The target is a bacterial orotate phosphoribosyltransferase.

Target sequence: MSAETSRSELAKQIFEASSLTGEFVLRSGQVSHQYFDKYRFEGKPEILRPLAKEMASLLPAGTEIVAGLELGGVPLVTAISLETGLPAAFIRKEAKTYGTCKAIEGQDVGGRKVTFIEDVITTGGAVSDAYKLATEEGALVLAVVCALWRGDGDPAIASEPSLPVFPAFRREDLVG

Starting minibinder: QRIYRIVLDPRPGERIPGAEVIRSLRELGEESAEAALAIRKKLFALAAAGQIEITFTDEDRAELRRLLRELRAQ

Computed backbone of the complex, before any changes:
Amino acid sequence: MSAETSRSELAKQIFEASSLTGEFVLRSGQVSHQYFDKYRFEGKPEILRPLAKEMASLLPAGTEIVAGLELGGVPLVTAISLETGLPAAFIRKEAKTYGTCKAIEGQDVGGRKVTFIEDVITTGGAVSDAYKLATEEGALVLAVVCALWRGDGDPAIASEPSLPVFPAFRREDLVG
Amino acid sequence: QRIYRIVLDPRPGERIPGAEVIRSLRELGEESAEAALAIRKKLFALAAAGQIEITFTDEDRAELRRLLRELRAQ
């Protein structure tokens, strides 16, 4: 089976698992008959395993640590770590109010080349926060690999310096 | 210092030992922690982009963690 056929089947599976029809009451009180639940694809091993393989193929050369952002990045980074043998780190999505000792768990990242793992990027705010934290710890952050880019324009995180984003899928890949 | 020249005029593929970076940043931090952190940020961005290579040993990584903690405490 060709890699192209597997990628096309995976995109269809993600769309079918994550797109829900029915009657959903939104926080606004409005009724919607469509809903996208990203966690439904992460919870299916028949999707997670091949998705992790696809995402692993996008890692920049020289990646030493894969770092998953809480929460959706954690299952993905774990699966990618198992696929590649690379050690995994886990980045908390902490508010400033509690000031815990560590925001980056699992690995010391100082002086190491780190690629971030995320499930869905829409605005990139969480990635920007994680980038700042990892940089303060001395990490050499190479890029972000994500399952789905839903942002505007070309995939990148608007930071200083700009951080490249390599998506496994874009919104248009999931029209099905 | 070499780190200043690298920040201003990086040469493709240039390599610098992590120990030299740490020593230079510590010296700068004695004058200004703020300046040392700013230069560190620029150097590490160049390395992450692949424009230069900084070679850290495990000992260097431990020392880097201590240095960054000291600089942030000021």
């Amino acid at each position: 089976m060709s890699a192209e056929t597997s990628r096309s089947e995976l995109a269809k599976q993600i769309f079918e698992a994550s797109s829900l029809t029915g009657e959903f009451v939104l926080r606004s009180g409005q009724v919607s008959h469509q809903y996208f639940d990203k966690y439904r694809f992460e919870g299916k091993p028949e999707i997670l395993r091949p998705l992790a393989k696809e995402m692993a193929s996008l890692l920049p050369a020289g990646t030493e640590i894969v770092a998953g952002l809480e929460l959706g990045g954690v299952p993905l980074v774990t699966a990618i770590s198992l696929e590649t043998g690379l050690p995994a780190a886990f980045i908390r999505k902490e508010a400033k109010t509690y000031g815990t000792c560590k925001a980056i768990e699992g690995q010391d990242v100082g002086g190491r080349k780190v690629t971030f793992i995320e499930d869905v990027i829409t605005t990139g705010g969480a990635v920007s926060d994680a980038y700042k934290l990892a940089t303060e710890e001395g990490a050499l952050v190479l890029a972000v690999v994500c399952a789905l880019w839903r942002g505007d324009g070309d995939p990148a995180i608007a930071s200083e310096p700009s951080l490249p984003v390599f998506p496994a899928f874009r919104r248009e890949d999931l029209v099905g | 210092q070499r780190i200043y020249r690298i920040v201003l005029d990086p040469r493709p593929g240039e390599r610098i030992p992590g120990a030299e970076v740490i020593r230079s940043l510590r010296e700068l931090g004695e004058e200004s922690a703020e300046a040392a952190l700013a230069i560190r940020k620029k150097l590490f961005a160049l390395a992450a982009a692949g424009q230069i290579e900084i070679t850290f040993t495990d000992e260097d990584r431990a020392e880097l963690r201590r240095l960054l903690r000291e600089l942030r405490a000021q």

Every structure and binding outcome described here is a computed prediction, not a measurement.

The first mutant changes two binder residues. Once R40M and F56Y are made, the binder is predicted to grip the target more loosely than the starting design does. R40, on helix 3, originally rests against target T135 and hydrogen bonds to its backbone, while F56, in a loop, lies against target G111. Methionine cannot donate that hydrogen bond, and tyrosine adds a hydroxyl to a nonpolar ring. Either could be costly, but the mutant has no reliable bound structure to show which.

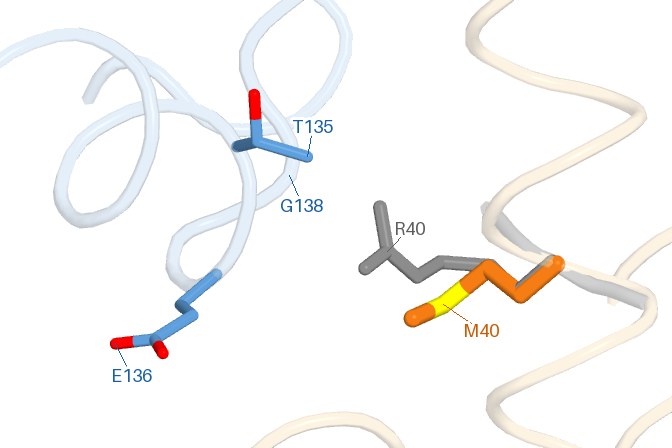
R40M laid onto the earlier pose near target T135, E136 and G138, with the old side chain gray, the new one orange and target residues blue. Only one of the repeated predictions is pictured each time, with dashes for its possible hydrogen bonds; the text follows the consensus of the predictions, so the two can differ.

In the predictions, K41Y appears to compromise binding, so the starting design is kept. The binder's K41, on helix 3, only grazes target E160. Tyrosine trades a flexible, positively charged side chain for a broad aromatic one, but the mutant's placement is too uncertain for contacts to explain the loss.

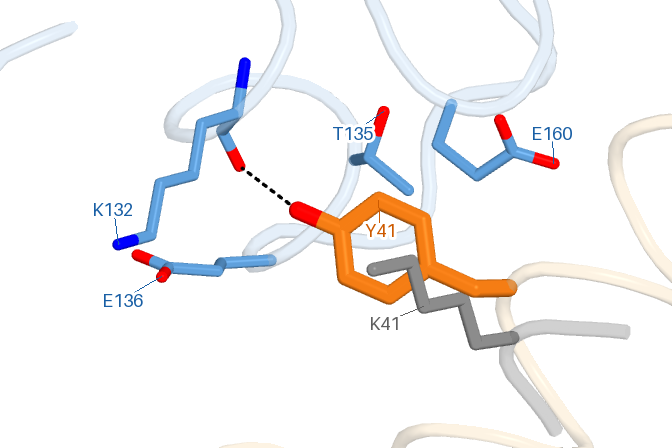
K41Y with target K132, T135, E136 and E160.

Carrying F44M and F56Y, the binder is impaired in predicted binding relative to the starting design. Its F44, on helix 3, covers target G138 and L140, and its F56 covers target G111. Glycine leaves the backbone accessible, which plausibly suits a flat, nonpolar ring. Both rings are altered here and no dependable pose emerges, so neither replacement can be blamed alone.

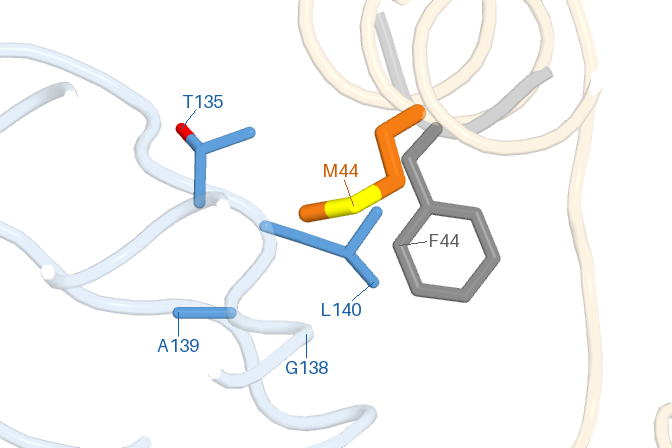
F44M laid onto the earlier pose, with target T135, G138, A139 and L140.

The variant with K42N and T57S is computed to be a weaker binder than the starting design. Neither the binder's K42, on helix 3, nor its T57, in a loop, touches the target consistently, and the mutant cannot be placed with confidence. Contacts do not explain this, though asparagine is generally less suited to a helix than lysine.

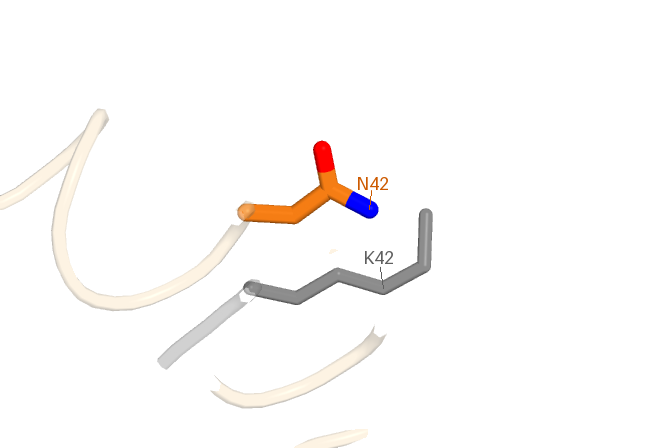
K42N, with no target residue near enough to be drawn.

Engineered into the starting design, E53Q and D58W are predicted to loosen binding. The binder's E53, on strand 2, forms a salt bridge with target K113, and its D58, on helix 4, forms another with target R112. The replacements remove both negative charges and add a bulky indole ring. With no trustworthy pose for the mutant, the effects of charge and size cannot be separated.

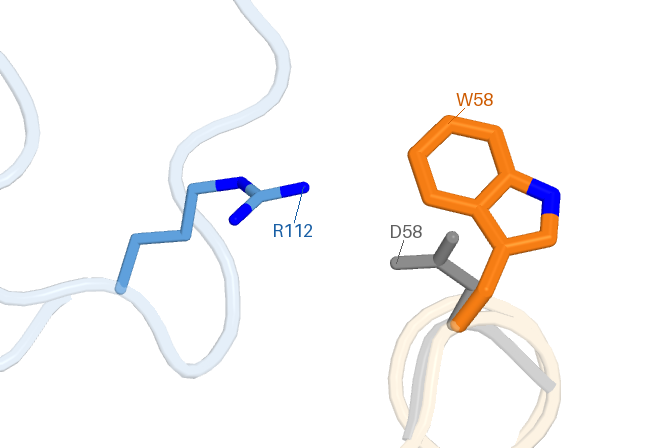
D58W laid onto the earlier pose, beside target R112.

Once A48G is made, the binder is expected to hold the target more loosely than the starting design does. The methyl group of A48, on binder helix 3, sits against target L140. Glycine removes that group and makes the backbone more flexible. The mutant settles into no clear binding position, which suggests that the methyl is useful in this sequence.

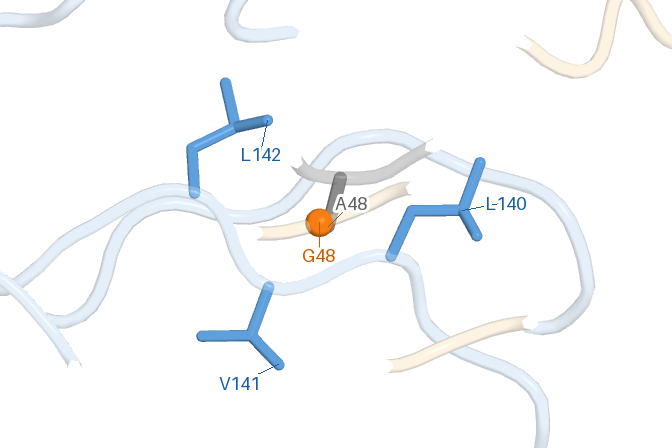
A48G with target L140, V141 and L142.

In the predictions, combining K41Y with A48G appears to boost binding greatly, and this mutant becomes the best design so far. Where the binder's K41 only brushed target E160, Y41 lies against K132, T135 and E136 on a target helix. G48 gives up alanine's packing and just skims target L140, V141 and L142. Nearby, binder R40 gains packing and a backbone hydrogen bond with target E136, and binder A49 takes over from A45 against target P161.

Each replacement is unfavorable alone, so the gain belongs to the pair. One interpretation is that the smaller residue at 48 lets helix 3 settle where the tyrosine can fit. Both are carried forward.

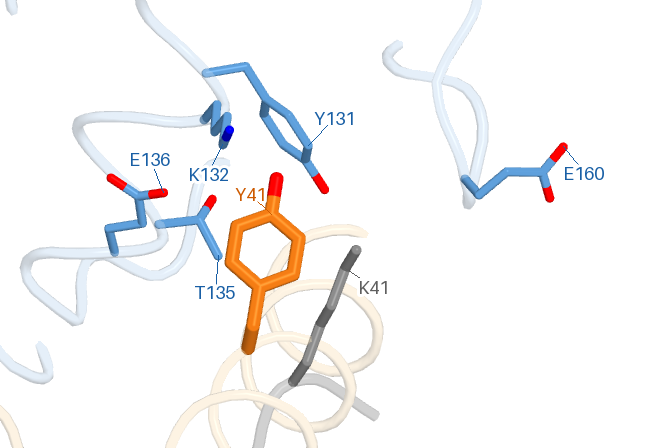
K41Y with target Y131, K132, T135, E136 and E160.

Carrying F56Q, the binder is severely impaired in modelled binding relative to the best design so far. In that design, the F56 ring reaches from its binder loop to both G111 and L140 of the target. The mutant has no convincing pose, probably because a flexible, polar glutamine is a poor substitute for a ring on this surface.

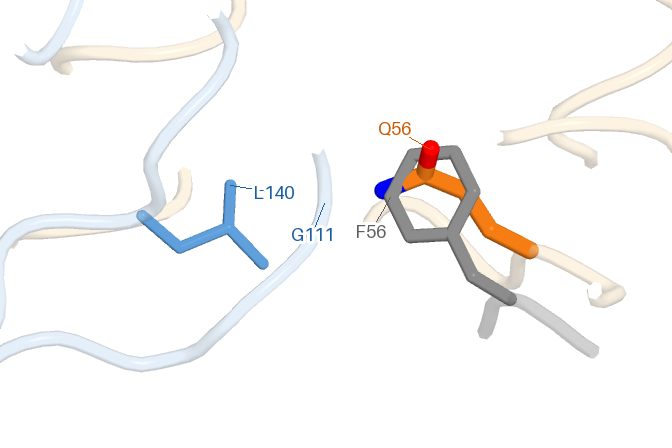
F56Q with target G111 and L140.

The F56Y variant is predicted to be a much weaker binder than the best design so far. Tyrosine keeps the ring that meets target G111 and L140, yet the complex is no longer well defined. The added hydroxyl may lack room or a hydrogen bonding partner. Taken with the glutamine result, this suggests that binder position 56 tolerates polar groups poorly.

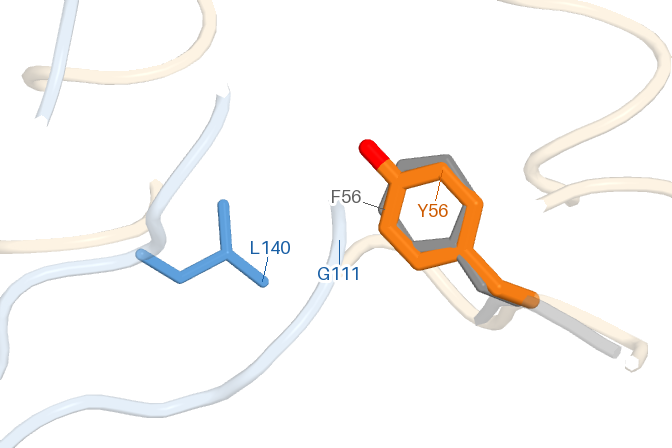
F56Y laid onto the earlier pose, with target G111 and L140.

Engineered into the best design so far, F44W loosens predicted binding. Tryptophan keeps phenylalanine's contacts with target G138 and L140 and adds a hydrogen bond to the G138 backbone. However, binder R40 loses its hold on target E136, and the contact with target P161 passes back from binder A49 to A45. The larger ring seems to undo the seating that came with K41Y and A48G. A new hydrogen bond has to be weighed against what changes around it.

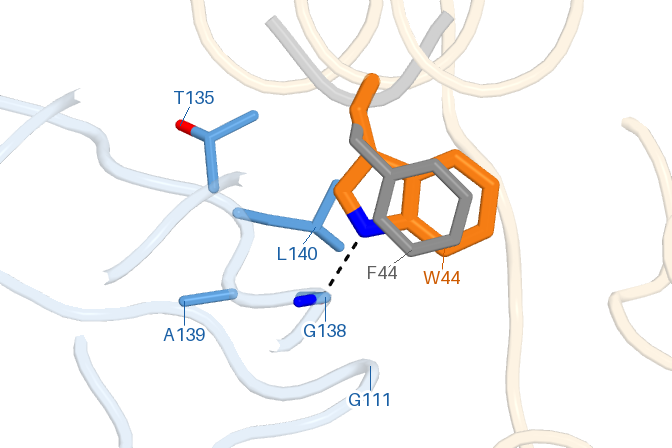
F44W with target G111, T135, G138, A139 and L140.

Once F44Q and A49D are made, the binder is expected to grip the target far more loosely than the best design so far does. Both sites on helix 3 make nonpolar contacts, F44 with target G138 and L140, and A49 with target P161. Burying an amide or a carboxylate there would probably cost favorable interactions with water. The mutant yields no reliable pose, and each replacement's share of the loss is unknown.

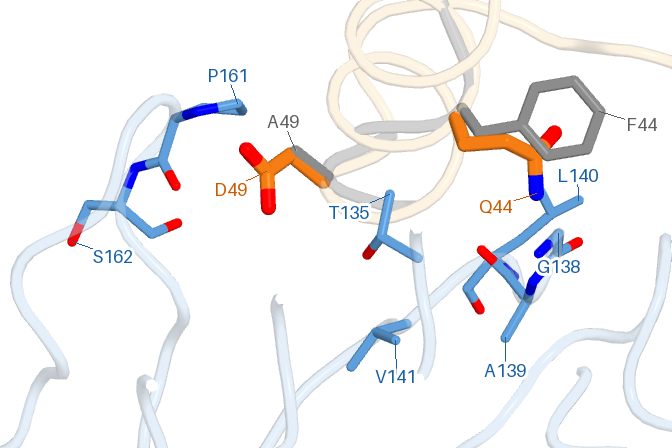
F44Q and A49D laid onto the earlier pose, with target residues including G138, L140 and P161.

In the predictions, Y41E appears to compromise binding badly. The binder's Y41 spans target K132, T135 and E136, whereas the glutamate mutant finds no definite position. Glutamate might in principle pair with K132, but it lacks the broad ring and would bring negative charge near E136. This supports the view that tyrosine's packing matters once G48 is present.

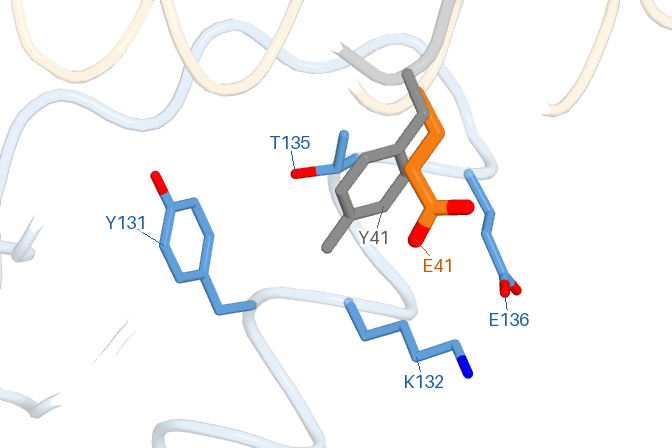
Y41E with target Y131, K132, T135 and E136.

Carrying F44P, the binder is greatly impaired in computed binding compared with the best design so far. Proline removes the ring that covers target G138 and L140. It also lacks the backbone NH that a helix uses for hydrogen bonding, so it may distort helix 3. No credible bound structure results.

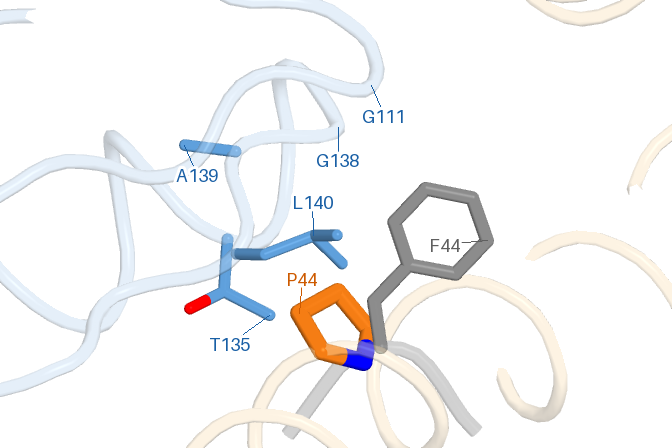
F44P laid onto the earlier pose, with target residues including G111, G138 and L140.

The E70R variant is modelled as a weaker binder than the best design so far. Position 70, on binder helix 4, makes no lasting contact with the target as either glutamate or arginine, so contacts offer no explanation. The charge reversal might act indirectly, through the binder's own fold or its overall charge.

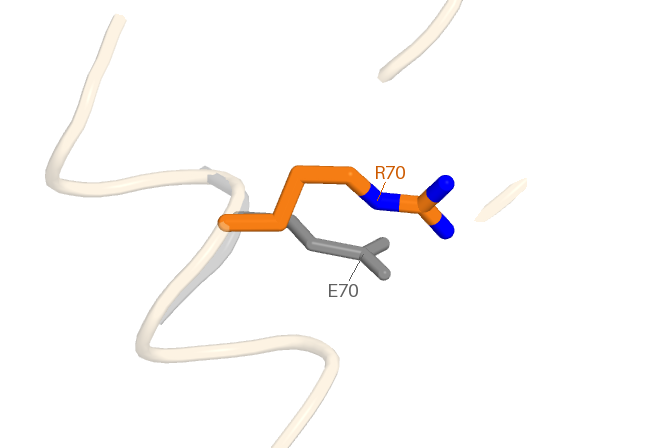
E70R, with no target residue close enough to be shown.

Engineered into the best design so far, A45Y is predicted to loosen binding sharply. The binder's A45, on helix 3, lies just within reach of target Y131, T135, E160 and P161. Such light contact can look like a space waiting to be filled, but the tyrosine mutant has no dependable pose. The gap is probably too tight for so large a ring.

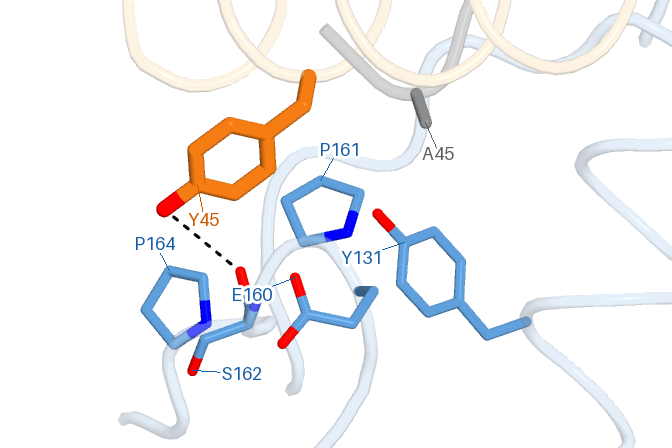
A45Y with target Y131, E160, P161, S162 and P164.

Once D58K is made, the binder is predicted to grip the target more tightly than the best design so far does, and the replacement is carried forward. D58, on binder helix 4, forms a salt bridge with target R112, while K58 has no regular partner on the target. Binder R61 also loses a salt bridge with target E64 and a hydrogen bond to the backbone of target G111. These losses do not explain an improvement. Lysine may suit the binder's local structure better, and the salt bridge at 58 seems dispensable.

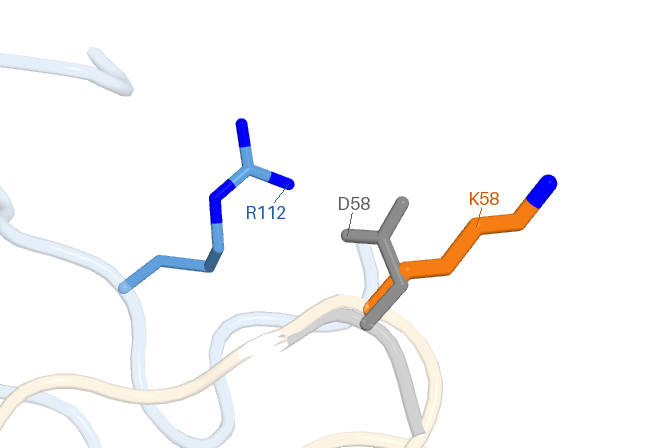
D58K beside target R112.

In the predictions, E53D appears to weaken binding greatly. In the best design so far, E53 on binder strand 2 no longer contacts the target steadily. The shorter aspartate makes glancing contact with target K113, and binder F56 regains packing against target L140, neither of which accounts for the drop. Aspartate is generally less favorable in strands than glutamate, so the cost may lie within the binder.

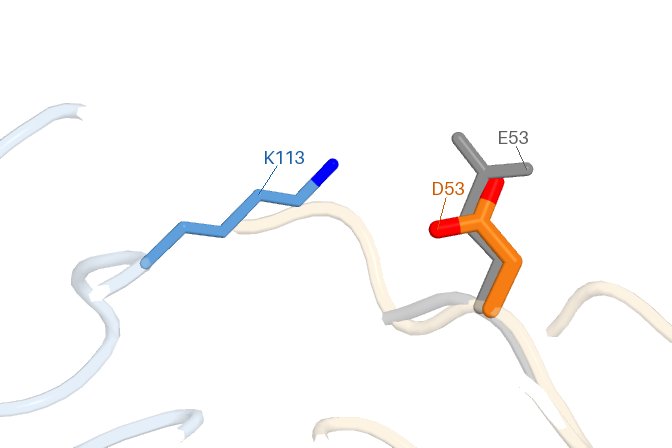
E53D beside target K113.

Carrying R40Q, the binder is greatly improved in predicted binding over the best design so far, and the replacement is kept. R40, on binder helix 3, hydrogen bonds to the backbone of target T135 and E136 and leans on E136. Q40 retains only the bond to T135, while L68, on binder helix 4, gains packing against target E137. Glutamine is shorter and neutral but, unlike methionine, still donates hydrogen bonds. It may preserve the useful bond while letting helix 4 sit closer.

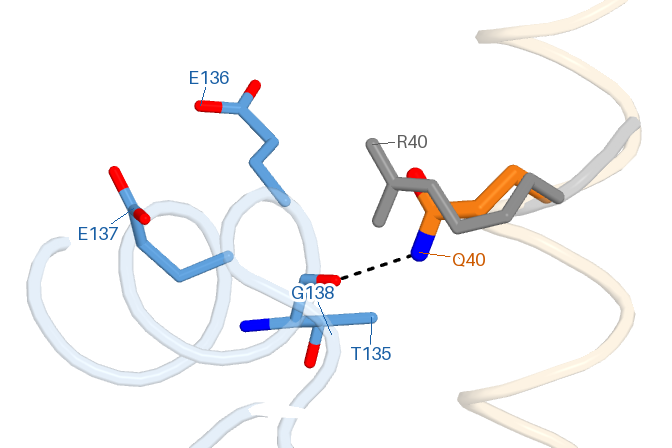
R40Q with target T135, E136, E137 and G138.

The best design overall carries R40Q, K41Y, A48G and D58K. It is predicted to bind far better than the starting design, and its interface is modelled with confidence.

Final sequence: QRIYRIVLDPRPGERIPGAEVIRSLRELGEESAEAALAIQYKLFALAGAGQIEITFTKEDRAELRRLLRELRAQ

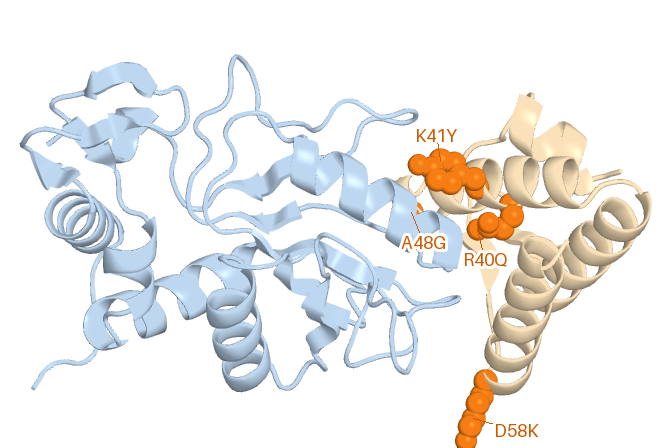
The whole final complex, with the target pale blue, the binder pale orange and side chains that differ from the start as orange spheres.

Against this target, the predictions favor a binder that lays aromatic rings on the K132 to E137 helical stretch and the neighboring glycine-containing loops. On binder helix 3, that means tyrosine at 41, paired with glycine at 48, against target K132, T135 and E136, and phenylalanine at 44 over target G138 and L140. A second phenylalanine, at 56, covers target G111. Position 40 does best with glutamine, a neutral hydrogen bond donor to the target's T135 backbone, while small alanines at 45 and 49 suit the space near target P161.

Helix 4 supplies the rest of the modelled interface, though these contact residues are never varied. Binder L64 and L68 rest on target G110 and E137, and binder R65 and R72 form salt bridges with target D108 and E137, respectively. Binder R61 lies along target G110 to R112 despite the nearby like charge.

The predictions disfavor polar groups at binder position 56, tryptophan or proline at 44, a bulky ring at 45, glutamate at 41, and either Y41 or G48 without the other. They also prefer lysine to aspartate at 58 and the original glutamates at 53 and 70, for reasons that target contacts do not reveal.